# Replacements in a minibinder against an NADPH-dependent FMN reductase

Target, an NADPH-dependent FMN reductase from the Terrabacteria group: MSKMQGNRECIFHDIANDLAEKAKNCDGFVFGSPVYYAHPSARLLAVMDRAFYSGSKNFAFKPAAAVLSARRAGTTASFDVINKHFTISSMPVVASTYWNHVYGRKAEDVQQDKEGLMTMYNIGKNMAWMIKCFALGKENGILHPDNEKILTDFIR

Starting minibinder: MDYSSFFIIFVKKKNNDSLDKLKKAIYEYFKSSDDEAAIPLFLEIFEVVESLSEDDFSFEIIFDDDGYIDFYDKDNPKKLKKFVKKFE

Co-folded model of the target and the binder:
């Protein structure tokens, strides 16, 4: 039992490093989670915190979207939590035609959420468009900026 | 157990691999699932992936289910078959 828990912690550390490395060769990202107490999965957040801390430059300037599912509430709060990883890391946030969520408890319920499913489909369309635009810009010499970072410490 | 579910899609500009094999493998893995958190995530995955595949993108999907993180790789369907066998 304790060995199984230790293996799970090692798996989290391994996956965070693997995510950061995979991001080098990717052009876009989608992070999806159900809602738990108005926040996304704690396991997703733990993995994202580590991957973005160690490898934020591998994600920078690449489009990203958060997508959420819930039985009844908490999707917009969870959406904001995930999006903050993107905005702190210079990642363009992919907009859609509503906030990125579906509602339902069972597959039948979710399938009836036509607006939610359309919103998910539109994320993919919009992300594809952004990636194509960035690739075209790069081919024509329009590169992302090399932003300066200055760190300050207000407590000495 | 449901508290740990999530997915990540890594998107790459890429060539013409078969998306249908990946979708079918994911569907066969979860077709009998009563996991309330996982089913909405699969429907979200399918809609985003369907839309992305119209523009010839390659992608890899990482899915966490019950604390085990697995990689779904459109470009390597044998990896997905290994995952399905693990749960049988």

All structures and effects on binding described here were computed predictions, not measurements.

## 1. F6Y

The first mutant added a hydroxyl to Phe6, which lay in the binder's first strand against the target's Arg43 and Leu44. Predicted binding was unchanged, and the starting design remained the best design so far. Tyr6 kept those contacts and also reached the target's Ser33 and Ser41, apparently with little benefit.

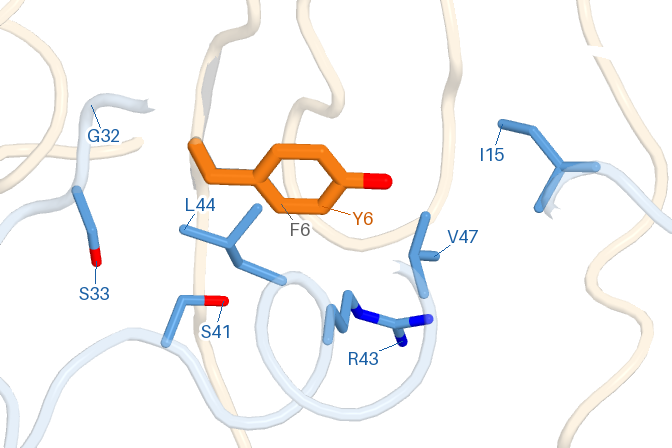
F6Y, with the old side chain in gray, the new one in orange and target residues, including Ser33, Ser41, Arg43 and Leu44, in blue. Throughout, dashed lines are the polar contacts of just the one model drawn; some don't hold up in repeat predictions, and the text doesn't count them.

## 2. F6Y and S32V

F6Y was next paired with a replacement of Ser32, a binder loop residue with no lasting hold on the target. The pair made no appreciable difference to predicted binding and was dropped. Val32 also stayed clear of the interface, while Tyr6 touched only the target's Arg43 and Leu44, as phenylalanine had.

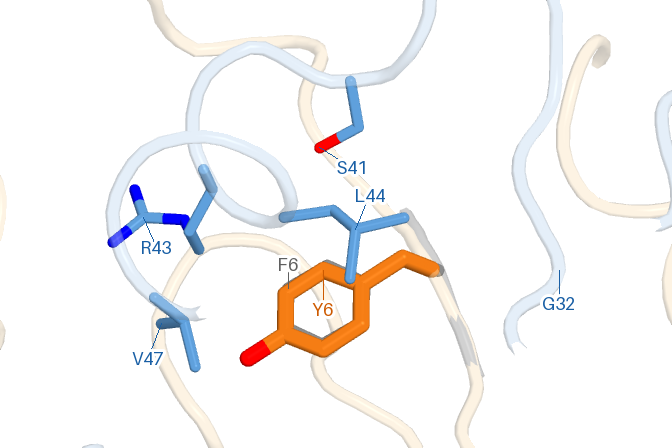
F6Y beside the target's Ser41, Arg43 and Leu44.

## 3. I8D and F57K

Ile8, in the binder's first strand, rested on the target's Phe31 and Leu44, and Phe57, in its second, on Ala128, Ile131 and Lys132. Replacing both was predicted to destabilize the complex severely, and the mutant was discarded. It could not be placed reliably on the target. Charges are costly to bury against nonpolar surfaces, and the binder's Lys57 may also have repelled the target's Lys132, but neither replacement was tested alone.

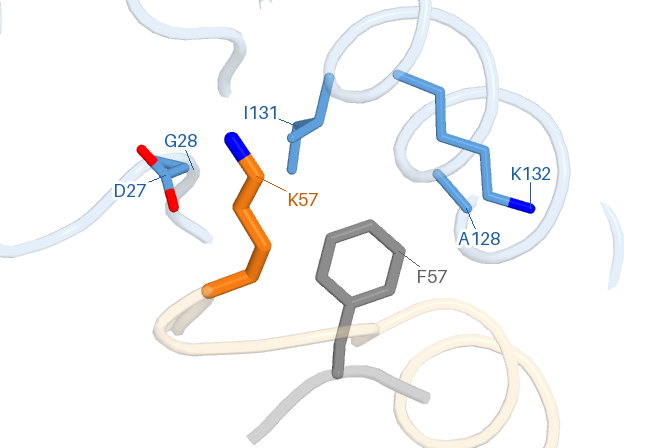
F57K near the target's Ala128, Ile131 and Lys132, with the mutant laid onto the earlier design's pose.

## 4. L52P

Leu52, in the binder's second helix, covered Gly124, Met127 and Ala128 on a target helix. With proline there, predicted binding was reduced, so leucine stayed. No dependable binding arrangement emerged. Proline lacks both leucine's reach and a backbone hydrogen-bond donor, so it may have disturbed the helix as well as the packing.

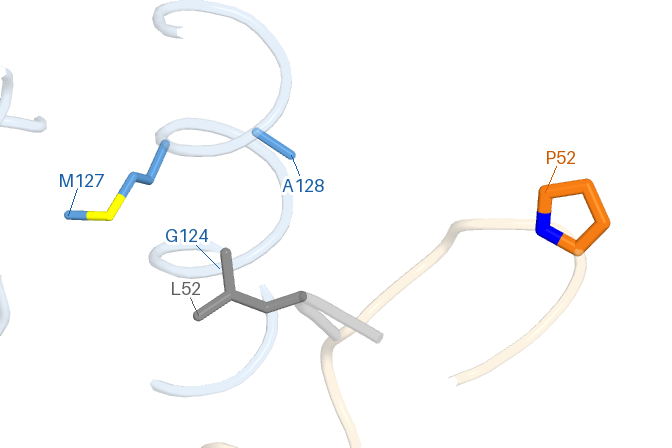
L52P near the target's Gly124, Met127 and Ala128, with the mutant superimposed on the earlier pose.

## 5. E50L and E54W

The binder's helical Glu50 only grazed the target's Tyr121. Glu54, in the following loop, packed against and hydrogen-bonded to that tyrosine and formed a salt bridge with the target's Lys125. The double replacement was predicted to destabilize the complex and was set aside. Its placement was uncertain. Losing the salt bridge was a plausible cause, although a contribution from E50L could not be excluded.

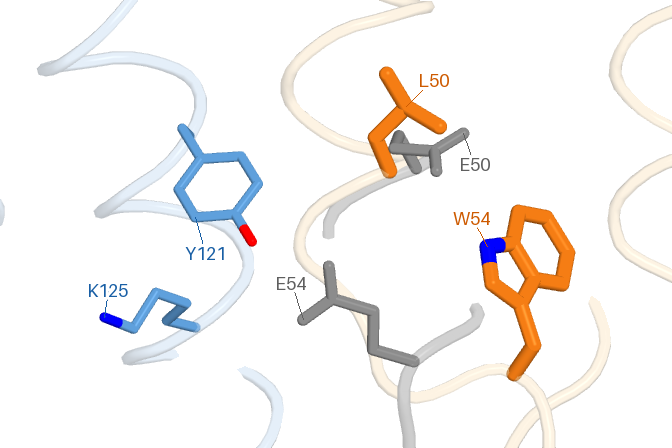
E54W and E50L with the target's Tyr121 and Lys125.

## 6. E36Y and E60D

Glu36, in the binder's second helix, brushed the target's Arg105, while Glu60, in its second strand, formed a salt bridge with the target's Lys22. Predicted binding held steady, and neither replacement was kept. Tyr36 remained peripheral and Asp60 preserved the salt bridge, suggesting that a shorter acid could serve here.

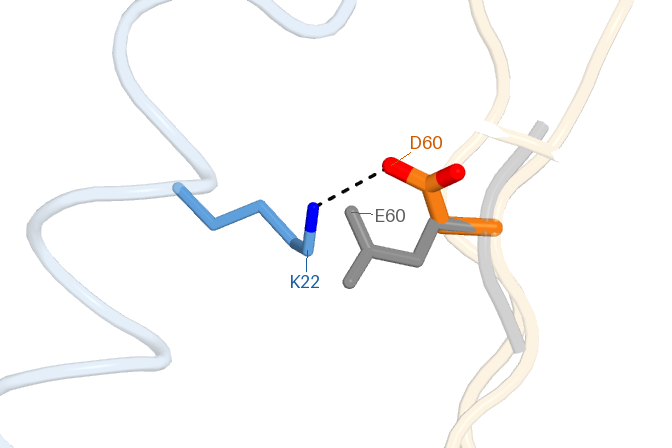
E60D opposite the target's Lys22.

## 7. E44L and D64W

The binder's helical Glu44 lay against the target's Val67, Val102 and Met120, and Asp64, in the second strand, paired with the target's Arg43. This mutant was predicted to bind about as well as the best design so far and did not displace it. Leu44 extended the binder's packing to the target's Leu68 and Ser69, while Trp64 leaned on Arg43 without a salt bridge. A gain may have offset a loss, or both may have mattered little.

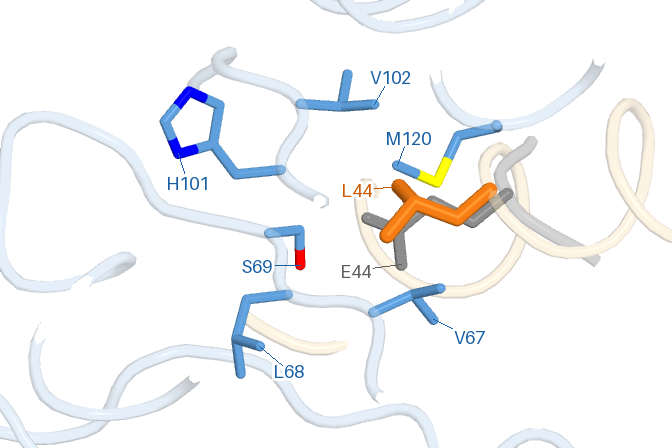
E44L among the target's Val67, Leu68, Ser69, Val102 and Met120.

## 8. L43I and F57Y

Leu43, in the binder's second helix, touched the target's Ala107 and Val110, and the binder's Phe57 sat on Ala128, Ile131 and Lys132. These replacements left predicted binding where it was and were not retained. Both new residues kept the same partners, probably because similar size and character preserved the fit.

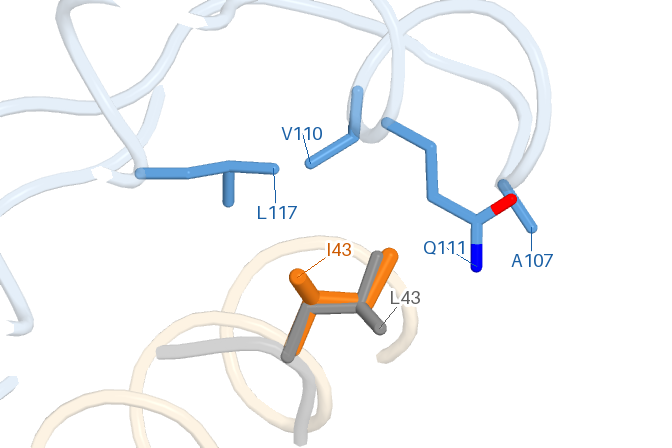
L43I beside the target's Ala107 and Val110.

## 9. Y3F and S51A

The backbone of the binder's loop residue Tyr3 hydrogen-bonded to the target's Tyr36. The binder's helical Ser51 nestled against the target's Tyr121, Gly124 and Lys125, with hydrogen bonds to that helix's backbone. Removing both hydroxyls was predicted to be neutral, and the starting design stood. Phe3 kept the backbone bond and added packing on Tyr36. Ala51 retained only the packing, so the serine's hydrogen bonds seemed dispensable in this setting.

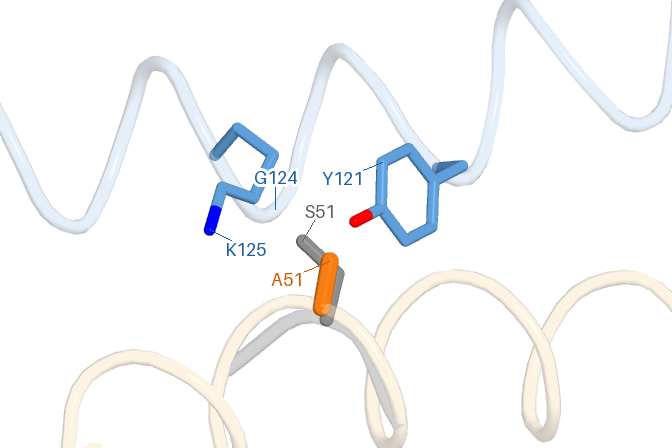
S51A against the target's Tyr121, Gly124 and Lys125.

## 10. Y3K

Here the binder's Tyr3, with its backbone bond to the target's Tyr36, became lysine. No real change in binding was predicted, and the replacement was left behind. Lys3 scarcely met Tyr36, but the binder's Ser5 took up a backbone bond to it and Ser4 bonded to the target's Ser41, perhaps compensating.

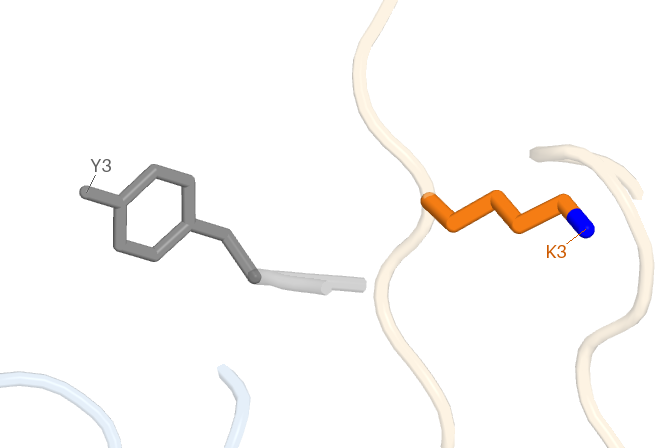
Y3K, with the old binder laid onto the new pose and no target residue close enough to draw.

## 11. D2F and Y3I

Both replacements fell in the binder's N-terminal loop, where Asp2 skimmed the target's Tyr36 and Tyr3 bonded to it. Predicted binding was again unchanged, and neither was adopted. Phe2 and Ile3 made no persistent target contact, which suggested that this tip contributed little.

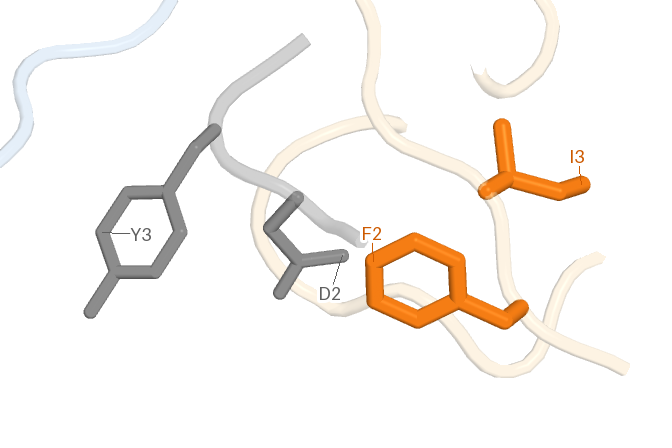
Y3I and D2F, with the old binder overlaid on the new pose and no target residue within drawing range.

## 12. V11W

Val11, in the binder's first strand, made backbone hydrogen bonds with the target's Asp27 and Gly28 and packed on Gly28. Tryptophan was predicted to destabilize the complex, and valine was retained. The mutant's position on the target was poorly defined. Valine suits a β-strand, and the much larger indole may have crowded the nearby target helix and upset the strand pairing.

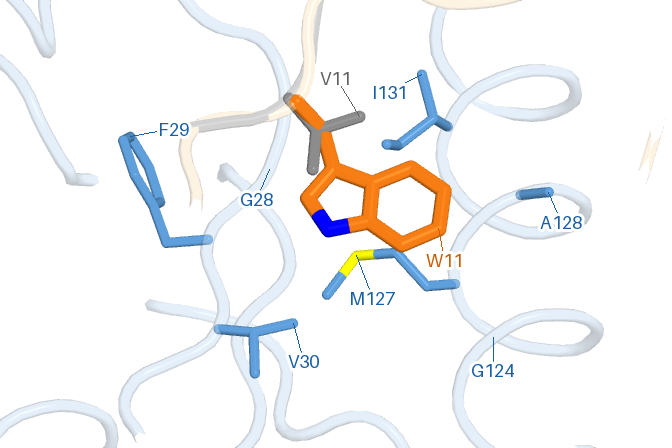
V11W with the target's Gly28, Val30, Met127 and Ile131.

## 13. E44K and V48G

In the binder's second helix, Glu44 touched the target's Val67, Val102 and Met120, and Val48 touched Met120. Together the replacements were predicted to stabilize the complex, making this the best design so far. The binder shifted, bringing Lys44 onto the target's Leu117 and Met120 and leaving Gly48 just short of Tyr121, Gly124 and Lys125. The binder's Lys13 gained the target's Ile131, while its Leu41 left Ser33 and Pro34. Removing a side chain may have let the helix reseat, and lysine's long hydrocarbon stem could lie along nonpolar residues, but their separate contributions were unknown.

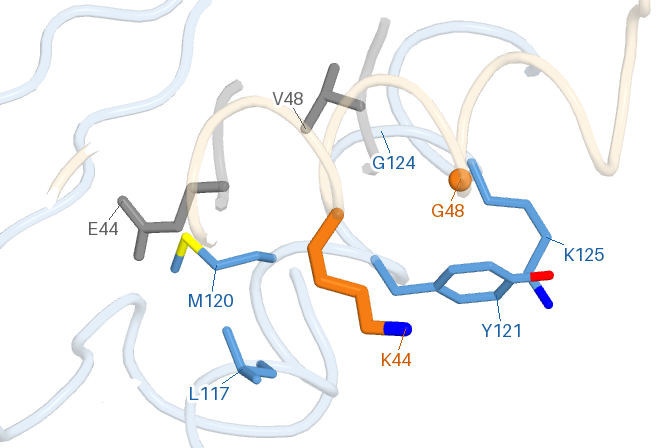
E44K and V48G near the target's Leu117, Met120, Tyr121 and Gly124, with the old binder laid onto the new pose.

## 14. I8N and K85I

In the design carrying E44K and V48G, Ile8 contacted the target's Phe31 and Leu44, and Lys85, in the binder's third helix, contacted the target's Ile15. Predicted binding was much the same after both were replaced, and the mutant was not pursued. The binder moved again, and neither new residue held a steady contact. The contacts did not explain this tolerance, but it cautioned against treating Ile8 as essential.

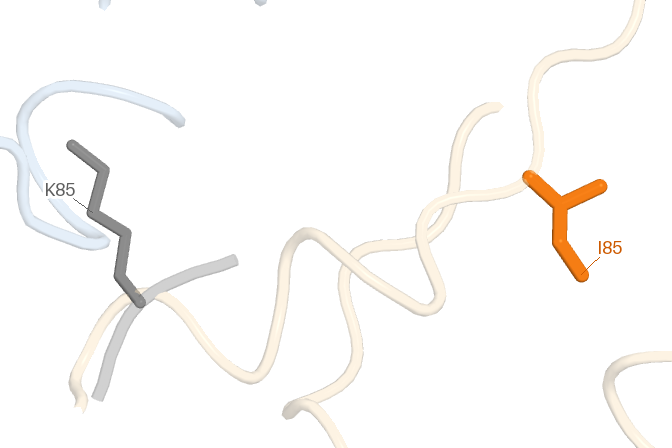
K85I, with the old binder superimposed on the new pose and no target residue near enough to show.

## 15. S51L

In the best design so far, the binder's Ser51 packed against and hydrogen-bonded to the target's Tyr121. Leucine reduced predicted binding and was rejected. It touched the target's Tyr121 and Lys125 but lost the hydrogen bond. Since alanine had been tolerated, albeit in the earlier pose and alongside Y3F, bulk may have mattered more than the missing hydroxyl.

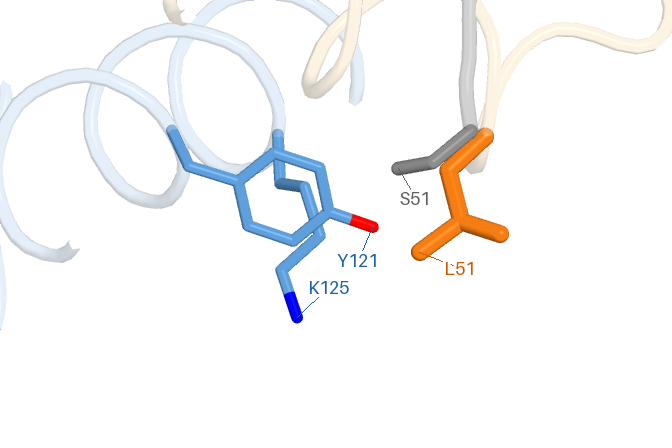
S51L next to the target's Tyr121 and Lys125.

## 16. S4L and F6Y

The binder's loop residue Ser4 lay at the fringe of the target's Arg43, and Phe6 rested on Ser41, Arg43 and Leu44. Predicted binding was improved, and both replacements joined the best design so far. Leu4 only glanced off the target's Pro34 and Tyr36, Tyr6 kept Arg43 and Leu44, and the binder's third helix lost contacts with the target's Ile15 and Val47. These changes offered no clear explanation. F6Y had been neutral in the starting design, but the different background prevented crediting S4L alone.

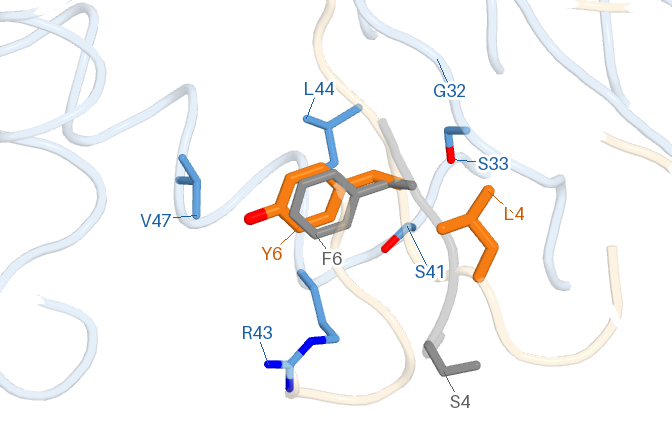
F6Y and S4L, with the target's Ser33, Ser41, Arg43 and Leu44.

## 17. L52F and F71L

The binder's Leu52 now sat on the target's Ala128 and Trp129, while Phe71, in its third strand, hardly reached the target's Ile15. The mutant was predicted to destabilize the complex and went no further. Phe52 added contact with the target's Lys125, and Leu71 had no stable partner on the target. The rigid ring may have fitted less well than leucine, or shrinking residue 71 may have loosened the binder's own fold.

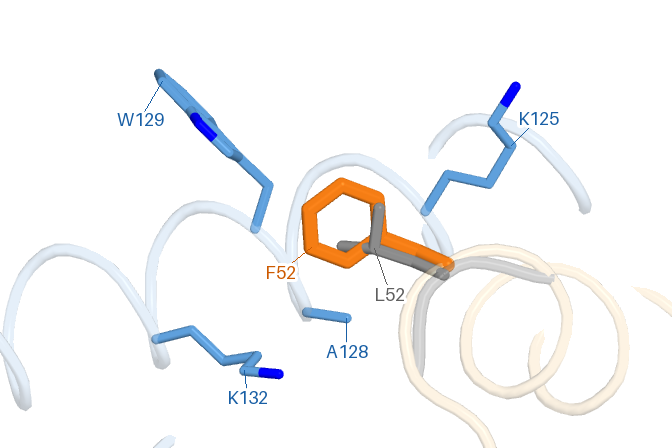
L52F against the target's Lys125, Ala128 and Trp129.

## 18. V49F

Val49, in the binder's second helix, touched the target's Gly124. Phenylalanine was predicted to stabilize the complex and was carried forward. Its ring spread across the target's Gly124, Met127 and Ala128, the patch that Leu52 had covered before the binder shifted. Glycine and alanine leave a shallow hollow on a helix, which the larger side chain probably filled better than valine.

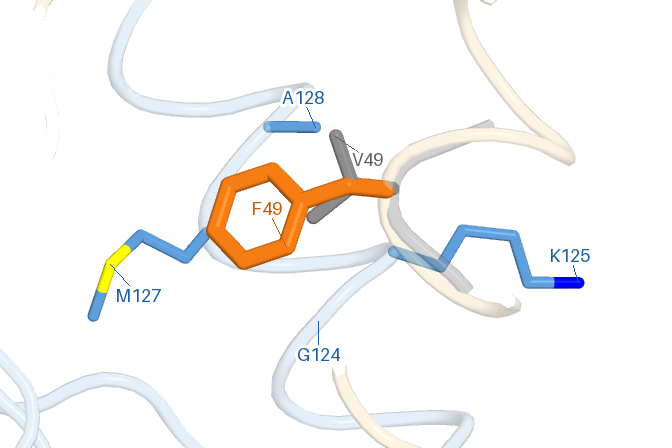
V49F over the target's Gly124, Met127 and Ala128.

## The resulting design and what the predictions favored

The best design overall carried S4L, F6Y, E44K, V48G and V49F. Its interface was modelled with confidence, and its predicted binding was greatly improved over the start.

Final minibinder: MDYLSYFIIFVKKKNNDSLDKLKKAIYEYFKSSDDEAAIPLFLKIFEGFESLSEDDFSFEIIFDDDGYIDFYDKDNPKKLKKFVKKFE

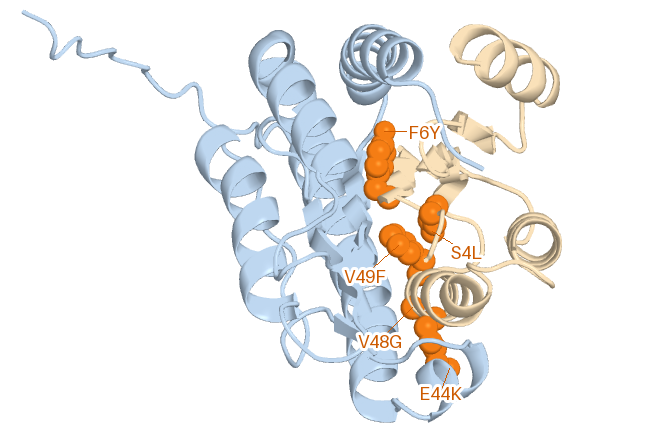
The whole final complex, with the target in pale blue, the binder in pale orange and side chains that differ from the start as orange spheres.

The predictions favored a binder strand paired with the target's strand from Asp27 to Gly32, through the backbones of Phe7, Ile9, Val11 and Lys13. Alongside it, an aromatic residue at binder position 6 covered the target's Arg43 and Leu44, and Phe10 met Leu19, Lys22 and Phe29. Position 11 suited compact valine rather than tryptophan.

Against the target helix from Leu117 to Ala135, they favored the binder's Lys44 and Gly48 as a pair, a large nonpolar ring at 49, a small residue at 51, leucine at 52 and an aromatic residue at 57. At the rim, either acid at binder position 60 could pair with the target's Lys22, while positions 2 and 3 were permissive.

The predictions argued against bulk at binder positions 11 and 51, proline at 52, and charges placed together at 8 and 57. The pairs E50L with E54W and L52F with F71L were also disfavored, with the responsible member of each unresolved.